The target is a response regulator receiver protein from Rubinisphaera.

Target sequence: MARILIVDDEPIYRRCLEHALSRHGYEVDLADAPASAVESVLRSNPDLMICDWCLGAGVTGLDVRNALADVSLKSIAITGMTDLSLLEQASDAFDSLLFKPFTIEQLLKLVDSMLAEGSNKIADNVIVESTGTTE

Starting nanobody, numbered sequentially along the chain: QVQLVESGGGLVQAGGSLRLSCAASRSTLTLFGLGWYRQAPGKQRELVADITFIGFIAYADSVKGRFTIARDNAKNTAYLQMNSLKPEDTAVYYCNADWTASYEDELWGQGTQVTVSS

A model of the two together, with the target as the first chain:
């Protein structure tokens, strides 16, 4: 049974993600900030992290990834941002991006895929191929 | 002391429809998940349909296309429209809610019998 860490500073959103993933058969741990994410990783060694990029008060998923820089952990960043430089930061720090809005089916497909293979592939609904021109 | 108030069960002919409702006794609570499980005699309780506060929906494969779940967050109420009912849908349907900051707490309704006759 795979274990998923959710990092999100919005209490209702975090609990709704937990609810949906648990009903799909995953074990779920929660964190709301870089420090609590690190504590959770050390305690439970999750198979996958899903982290909202914006964590409030200027804290981002980059802060979480940096706090876990020495840990091999598959990761998805959830984001609604369109700023190209911020998207490049997220793409460099995380194995996959998932853009809001998304359906639970989209999230579950991405999660299942990453747990089956360790792919660094960006989710199909958000393929940004501008970098792929020199590709 | 939060309770789930269920209604809408009963006896119906195959091919018929029923609408279940489930409301929390206090409308000010945030129900992170709200939905239905069912249990037929001699079987394990199984998920039927579930909807989160932010609109994530899950259905059991056996009911996709026939059942529709919706919720009214202001009233803390969910509705399950059950169409094209089959005898194998016969079960006790239990409303379930996930409502506290504690990850260990769930609420279960008393259950309502749905019987589909052929």
């Amino acid at each position: 049974m795979a274990r998923i860490l959710i990092v999100d500073d919005e209490p209702i959103y975090r609990r709704c993600l937990e609810h949906a993933l648990s009903r799909h058969g995953y074990e779920v741990d929660l964190a709301d900030a870089p420090a609590s994410a690190v504590e959770s990783v050390l305690r439970s060694n999750p198979d996958l992290m899903i982290c909202d990029w914006c964590l409030g008060a200027g804290v981002t998923g980059l802060d979480v990834r940096n706090a876990l820089a020495d840990v091999s952990l598959k990761s998805i960043a959830i984001t609604g941002m369109t700023d190209l430089s911020l998207l490049e930061q997220a793409s460099d720090a995380f194995d996959s991006l998932l853009f809001k809005p998304f359906t639970i089916e989209q999230l579950l497909k991405l999660v299942d895929s990453m747990l089956a293979e360790g792919s660094n592939k960006i989710a199909d609904n958000v393929i940004v191929e501008s970098t792929g021109t020199t590709e | 002391q939060v309770q789930l108030v269920e209604s809408g069960g009963g006896l119906v002919q195959a091919g018929g429809s029923l609408r279940l409702s489930c409301a929390a006794s206090r409308s000010t609570l945030t129900l992170f998940g709200l939905g239905w499980y069912r249990q037929a005699p001699g079987k394990q309780r199984e998920l039927v349909a579930d909807i989160t506060f932010i609109g994530f929906i899950a259905y059991a494969d056996s009911v996709k296309g026939r059942f529709t779940i919706a919720r009214d967050n202001a009233k803390n109420t969910a509705y399950l429209q059950m169409n094209s009912l089959k005898p194998e849908d016969t079960a006790v349907y239990y409303c379930n809610a996930d409502w506290t900051a504690s990850y260990e707490d769930e609420l279960w309704g008393q259950g309502t019998q749905v019987t589909v006759s052929s």

All structures and binding outcomes here are computed, and none has been checked by experiment.

## T52A

Q: In the binder's CDR2, T52 rests against the target's C16 and H19. Is T52A likely to reinforce the interaction relative to the reference, the best design so far?

A: No, it is likely to undermine it severely, so the starting design remains the reference. No reliable pose emerges. Threonine's compact, branched side chain probably fits this spot on the target helix in a way alanine cannot.

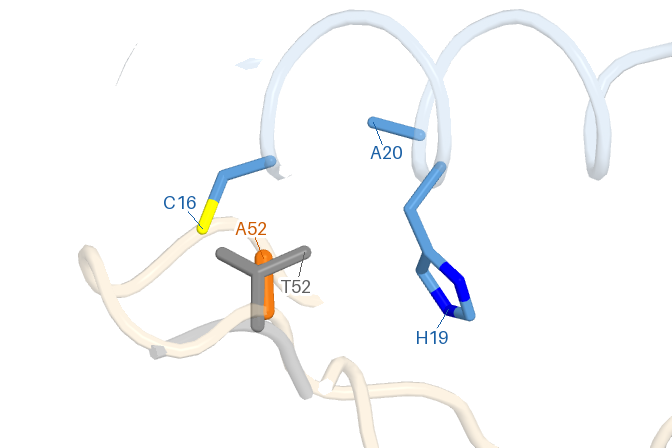
T52A is laid onto the reference pose near target C16, H19 and A20, with the old side chain gray, the new one orange and target residues blue. These views use one predicted model apiece and draw its polar contacts as dashes; the description keeps to bonds found in a majority of the models.

## A58Y

Q: The binder's A58, in CDR2, has no consistent contact with the target. If A58Y were built, would it be predicted to bind better than the reference?

A: Most likely, yes, and it becomes the reference. Y58 lies against target H24, and salt bridges appear from binder D50 to target R23 and from binder K64 to target E105. The ring seems to reach surface that alanine leaves uncovered.

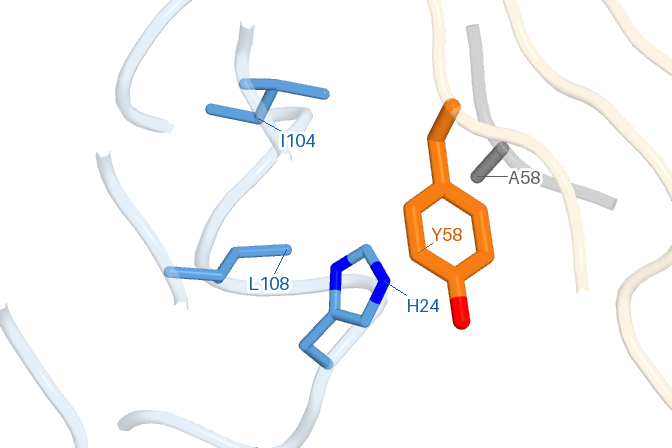
A58Y is shown with target H24, I104 and L108.

## T100D

Q: In CDR3, the binder's T100 now only grazes target R15. Does T100D send predicted binding up, down or leave it flat?

A: Up, and the mutation is kept. D100 also only grazes R15, while binder T30 and F32 pick up contacts with target I12. A negative charge near the arginine may help, though no salt bridge appears.

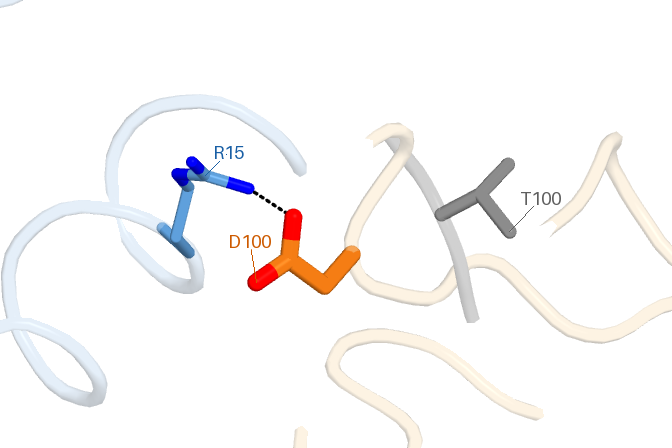
T100D is shown with target R15.

## N96G

Q: The binder's N96, at the base of CDR3, hydrogen-bonds to target R23. Is N96G expected to enhance or reduce affinity?

A: It is expected to reduce it sharply, and N96 stays. The variant has no dependable pose. Glycine removes the amide that engages R23 and may also loosen the loop.

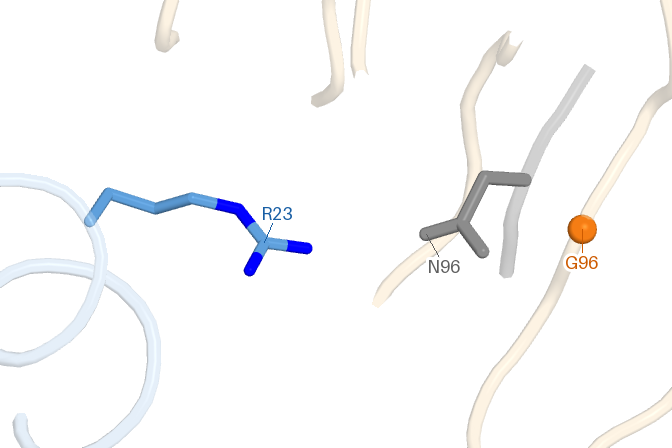
N96G is shown with target R23.

## F32L + G33Y

Q: In the binder's CDR1, F32 contacts target I12, R15 and C16, while G33 brushes target H19. Is F32L + G33Y likely to make the binder stickier?

A: Yes, likely stickier, and both mutations carry forward. L32 keeps R15 and C16 but loses I12, and Y33 settles against H19 as binder D98 loses its hydrogen bond and packing there. Binder F56 also gains target T103, and binder Y58 gains target R23. The new ring may cover H19 better, but the two mutations' effects cannot be separated.

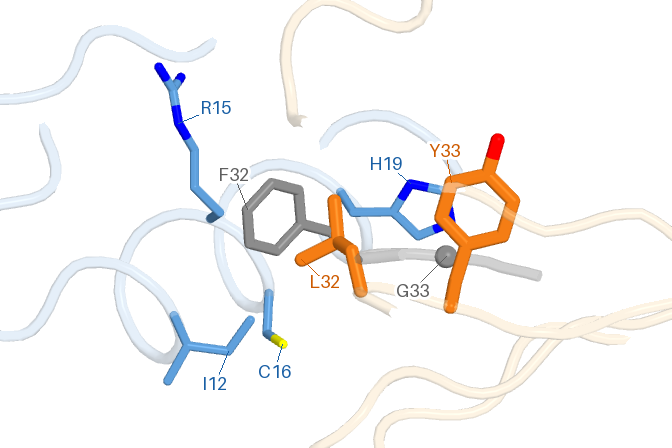
F32L + G33Y is shown with target I12, R15, C16 and H19.

## F56Y + Y58R

Q: In the binder's CDR2, F56 sits against target L17, A20, F102, T103 and I104, and Y58 against target R23 and H24. Is F56Y + Y58R likely to reinforce the interaction?

A: No, it is likely to undermine it badly, and the reference stands. No trustworthy pose is found. A hydroxyl may be unwelcome in the largely nonpolar patch, and arginine may be repelled by R23, but this variant cannot apportion the loss.

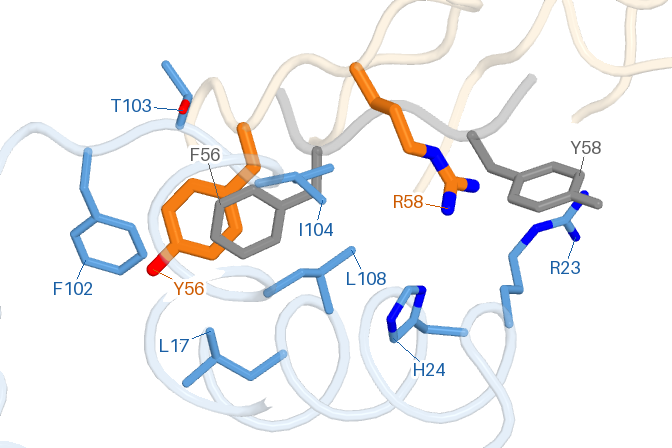
F56Y + Y58R is shown with target L17, R23, H24, F102, T103, I104 and L108.

## L32I

Q: The binder's L32 lies against target R15 and C16. Assuming L32I were built, would it be expected to beat the reference at binding?

A: Most likely, yes, so it takes over as the reference. I32 holds both contacts and regains target I12. Isoleucine is the same size as leucine but branches closer to the backbone, which probably suits this stretch of helix.

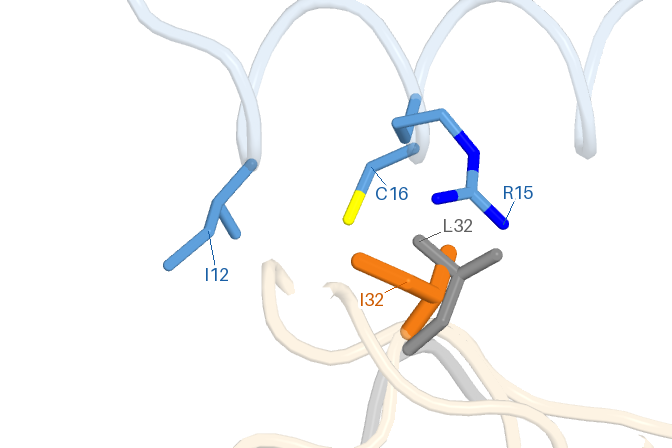
L32I is shown with target I12, R15 and C16.

## Y103G

Q: The binder's Y103, in CDR3, makes no lasting contact with the target. Up, down or flat: what does Y103G do to predicted binding?

A: Flat, and the mutation is not kept. G103 makes no lasting contact either, so the ring appears to contribute little to the interface.

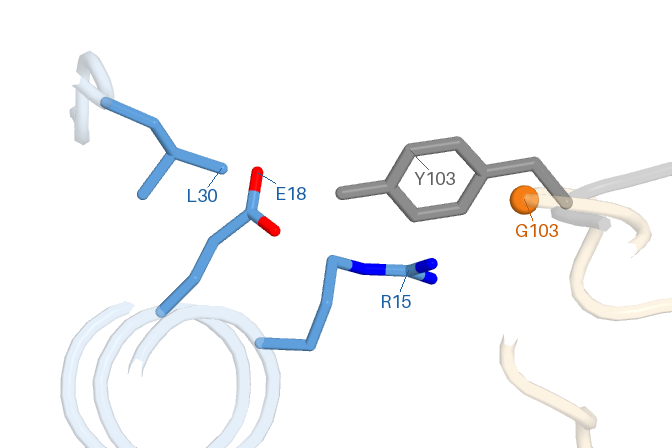
Y103G is shown with target R15, E18 and L30.

## W99E

Q: In CDR3, the binder's W99 makes only glancing contact with target R15. Is W99E expected to be affinity-enhancing or affinity-reducing?

A: It is expected to be neither, and the reference is unchanged. E99 forms a backbone hydrogen bond with R15, and binder Y103 now meets target E18. These additions bring no clear gain, perhaps because they lie at the rim of the interface.

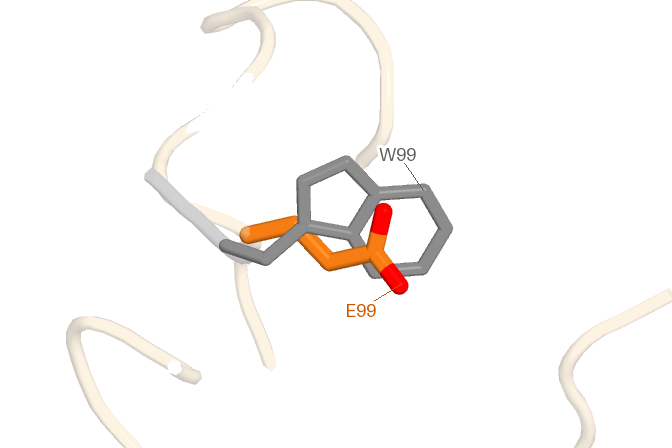
W99E is shown with no target residue close enough to draw.

## T52H

Q: The binder's T52 is nestled against target C16 and H19. Is T52H likely to make the binder stickier?

A: No, likely far less sticky, so T52 stays. H52 still touches C16 and hydrogen-bonds to H19. However, binder D50 loses its hydrogen bond and packing with H19, and binder Y37 loses its hydrogen bond to target R23. The bulkier ring seems to gain one bond by disturbing its neighbors.

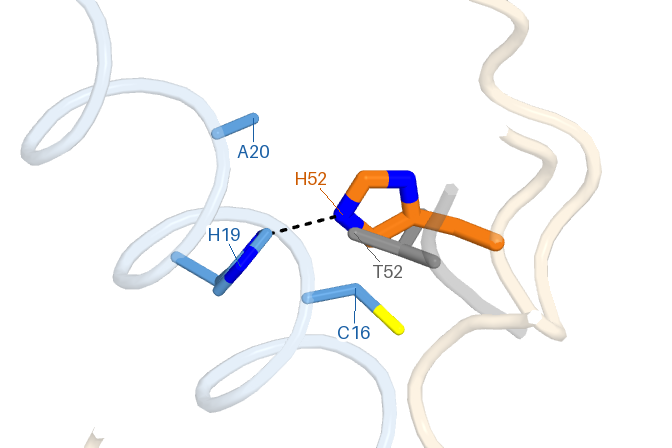
T52H is shown with target C16, H19 and A20.

## Y58R

Q: The binder's Y58 covers target R23 and H24. Is Y58R on its own likely to reinforce the interaction?

A: No, it is likely to weaken it greatly, and Y58 is retained. No convincing pose remains, plausibly because a positive charge replaces a well-placed ring beside R23. This mutation could account for the loss with F56Y + Y58R, leaving the effect of F56Y unknown.

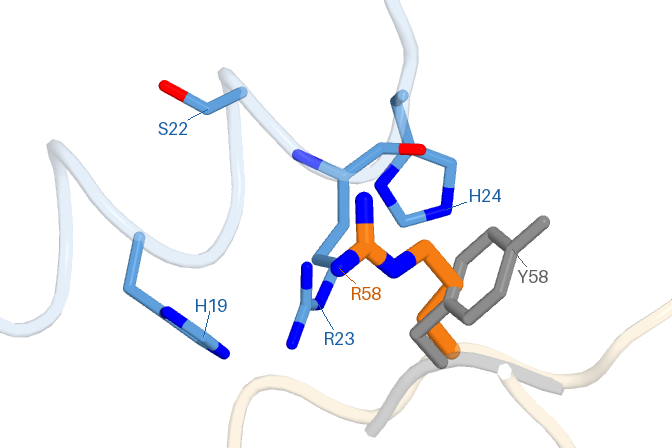
Y58R is laid onto the reference pose near target H19, S22, R23 and H24.

## I57L

Q: The binder's I57, in CDR2, only skims target H24 and I104. If I57L were built, would it be predicted to outdo the reference at binding?

A: Probably not, as they would be about even, and I57 stays. L57 skims the same two residues. With so little contact, the side chain's branching seems to matter little.

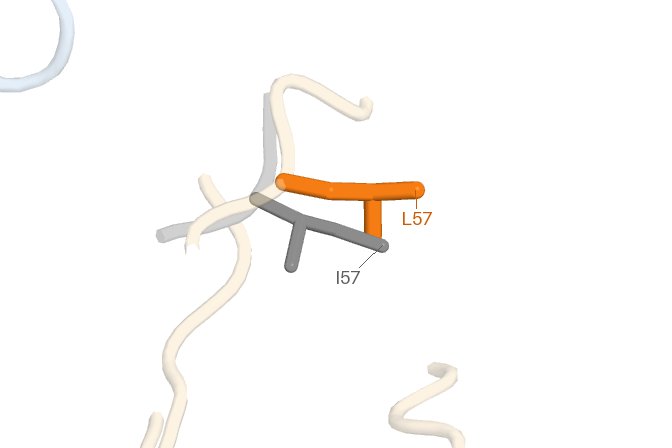
I57L is shown with no target residue near enough to appear.

## D50T + F53P

Q: In the binder's CDR2, D50 packs against and hydrogen-bonds to target H19 and forms a salt bridge with target R23, while F53 leans on target I12. Does D50T + F53P move predicted binding up, down or not at all?

A: Far down, and neither mutation is kept. The variant has no reliable pose. Threonine cannot form the salt bridge, and proline removes a ring while constraining the backbone. Either change, or both, could be responsible.

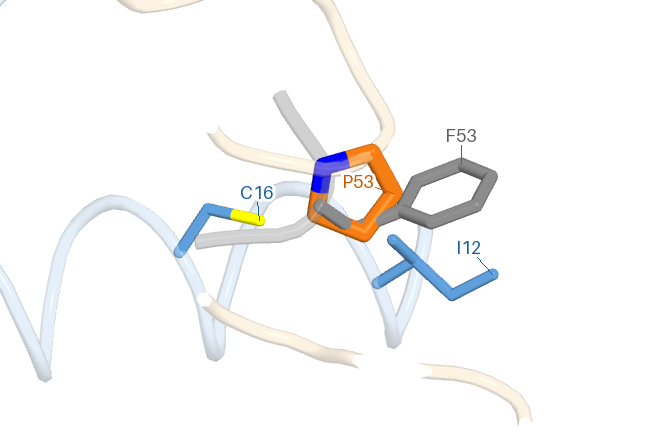
F53P is shown with target I12 and C16.

## F56P

Q: The binder's F56 spans target L17, A20, F102, T103 and I104. Is F56P expected to enhance or reduce affinity?

A: It is expected to reduce it steeply, so the reference holds. No dependable pose is found. Proline is probably too short to fill the nonpolar patch, and it may distort CDR2.

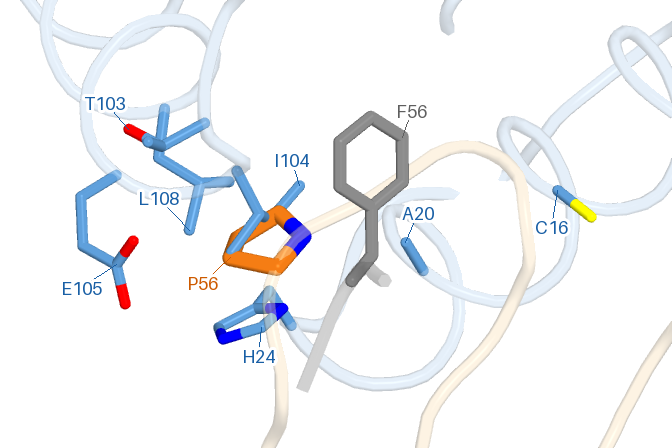
F56P is laid onto the reference pose near target C16, A20, H24, T103, I104, E105 and L108.

## T52D

Q: The binder's T52 contacts target C16 and H19. Is T52D likely to make the binder stickier?

A: No, likely much less sticky, and it is dropped. D52 retains only C16 and the pose shifts, with binder D50 no longer packed against H19 and binder Y58 off target H24. A charge may be costly in so tight a spot. Together with alanine and histidine, this suggests that both threonine's shape and its neutrality matter.

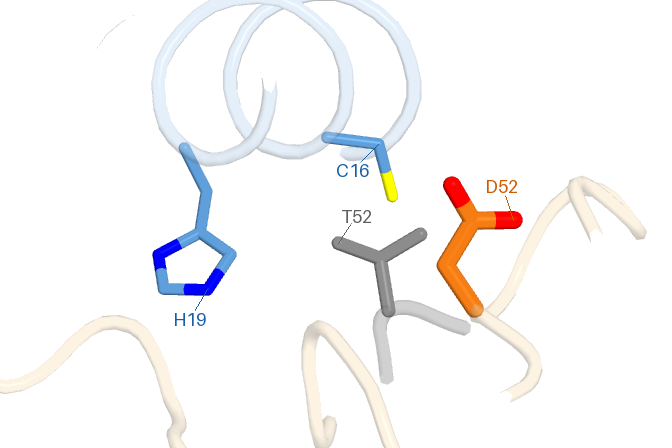
T52D is shown with target C16 and H19.

## F56L

Q: The ring of binder F56 rests on target L17, A20, F102, T103 and I104. Is F56L likely to reinforce the interaction?

A: Yes, likely reinforced, and this is the new reference. L56 keeps all those contacts except T103, and binder I54 now reaches L17. Leucine may fill the patch while letting the loop settle closer, without proline's backbone constraint.

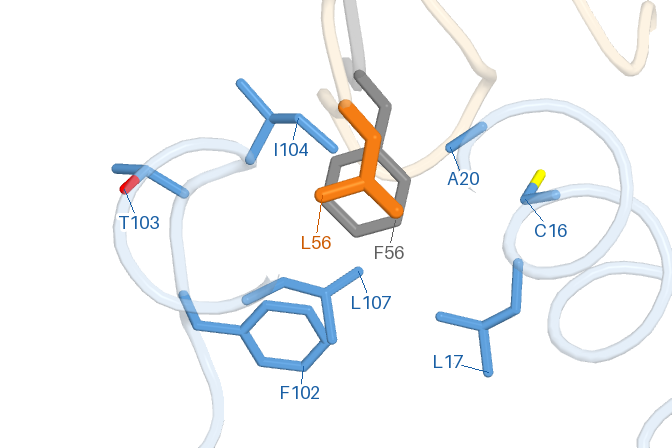
F56L is shown with target C16, L17, A20, F102, T103, I104 and L107.

## T30W + Y103A

Q: The binder's T30, in CDR1, touches target I12, while its Y103 has no regular target contact. Assuming T30W + Y103A were built, would it be expected to beat the reference at binding?

A: Probably not, as it would fall short, and the reference stays. W30 still touches I12, but binder I32 no longer does, and A103 remains out of contact. Since Y103G changed little, crowding by tryptophan is the likelier cause, though T30W is not tested alone.

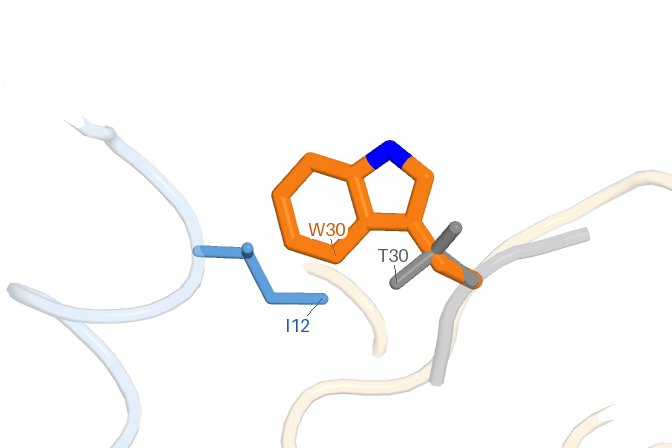
T30W is shown with target I12.

## What the target wants

The best design carries F32I + G33Y + F56L + A58Y + T100D. It has a confidently modelled interface and is predicted to bind far better than the starting nanobody.

Final sequence: QVQLVESGGGLVQAGGSLRLSCAASRSTLTLIYLGWYRQAPGKQRELVADITFIGLIYYADSVKGRFTIARDNAKNTAYLQMNSLKPEDTAVYYCNADWDASYEDELWGQGTQVTVSS

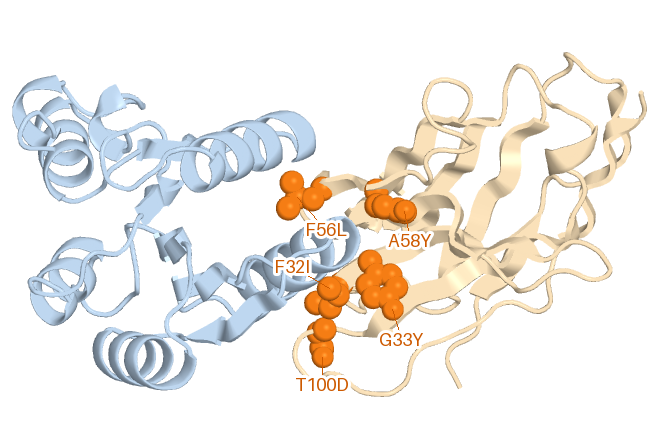
The final complex is shown with the target pale blue, the binder pale orange and the side chains that differ from the start as orange spheres.

The predictions favor a binder that follows the target helix from I12 to H24, with CDR2 carrying much of the interface. At the I12 end, they favor a branched nonpolar side chain at binder position 32, alongside T30, F53 and D100. In the middle, they favor small, neutral threonine at binder position 52 against target C16 and H19, with binder Y33 also covering H19. The target's nonpolar patch of L17, A20, F102 and I104 is best served by leucine at binder position 56, with I54 beside it.

Around target H19, R23 and H24, the predictions favor a polar network and an aromatic cover. Binder D50 engages H19 and R23, framework residues Y37 and L47 meet R23, and Y58 lies over R23 and H24. Binder N96 is worth keeping, although its bond to R23 is not evident in the final model.

They argue against alanine, histidine or aspartate at binder position 52, proline at 56, arginine at 58 and glycine at 96. The pairs D50T + F53P and T30W + Y103A are also disfavored. The single mutations tried at binder positions 57, 99 and 103 make little predicted difference.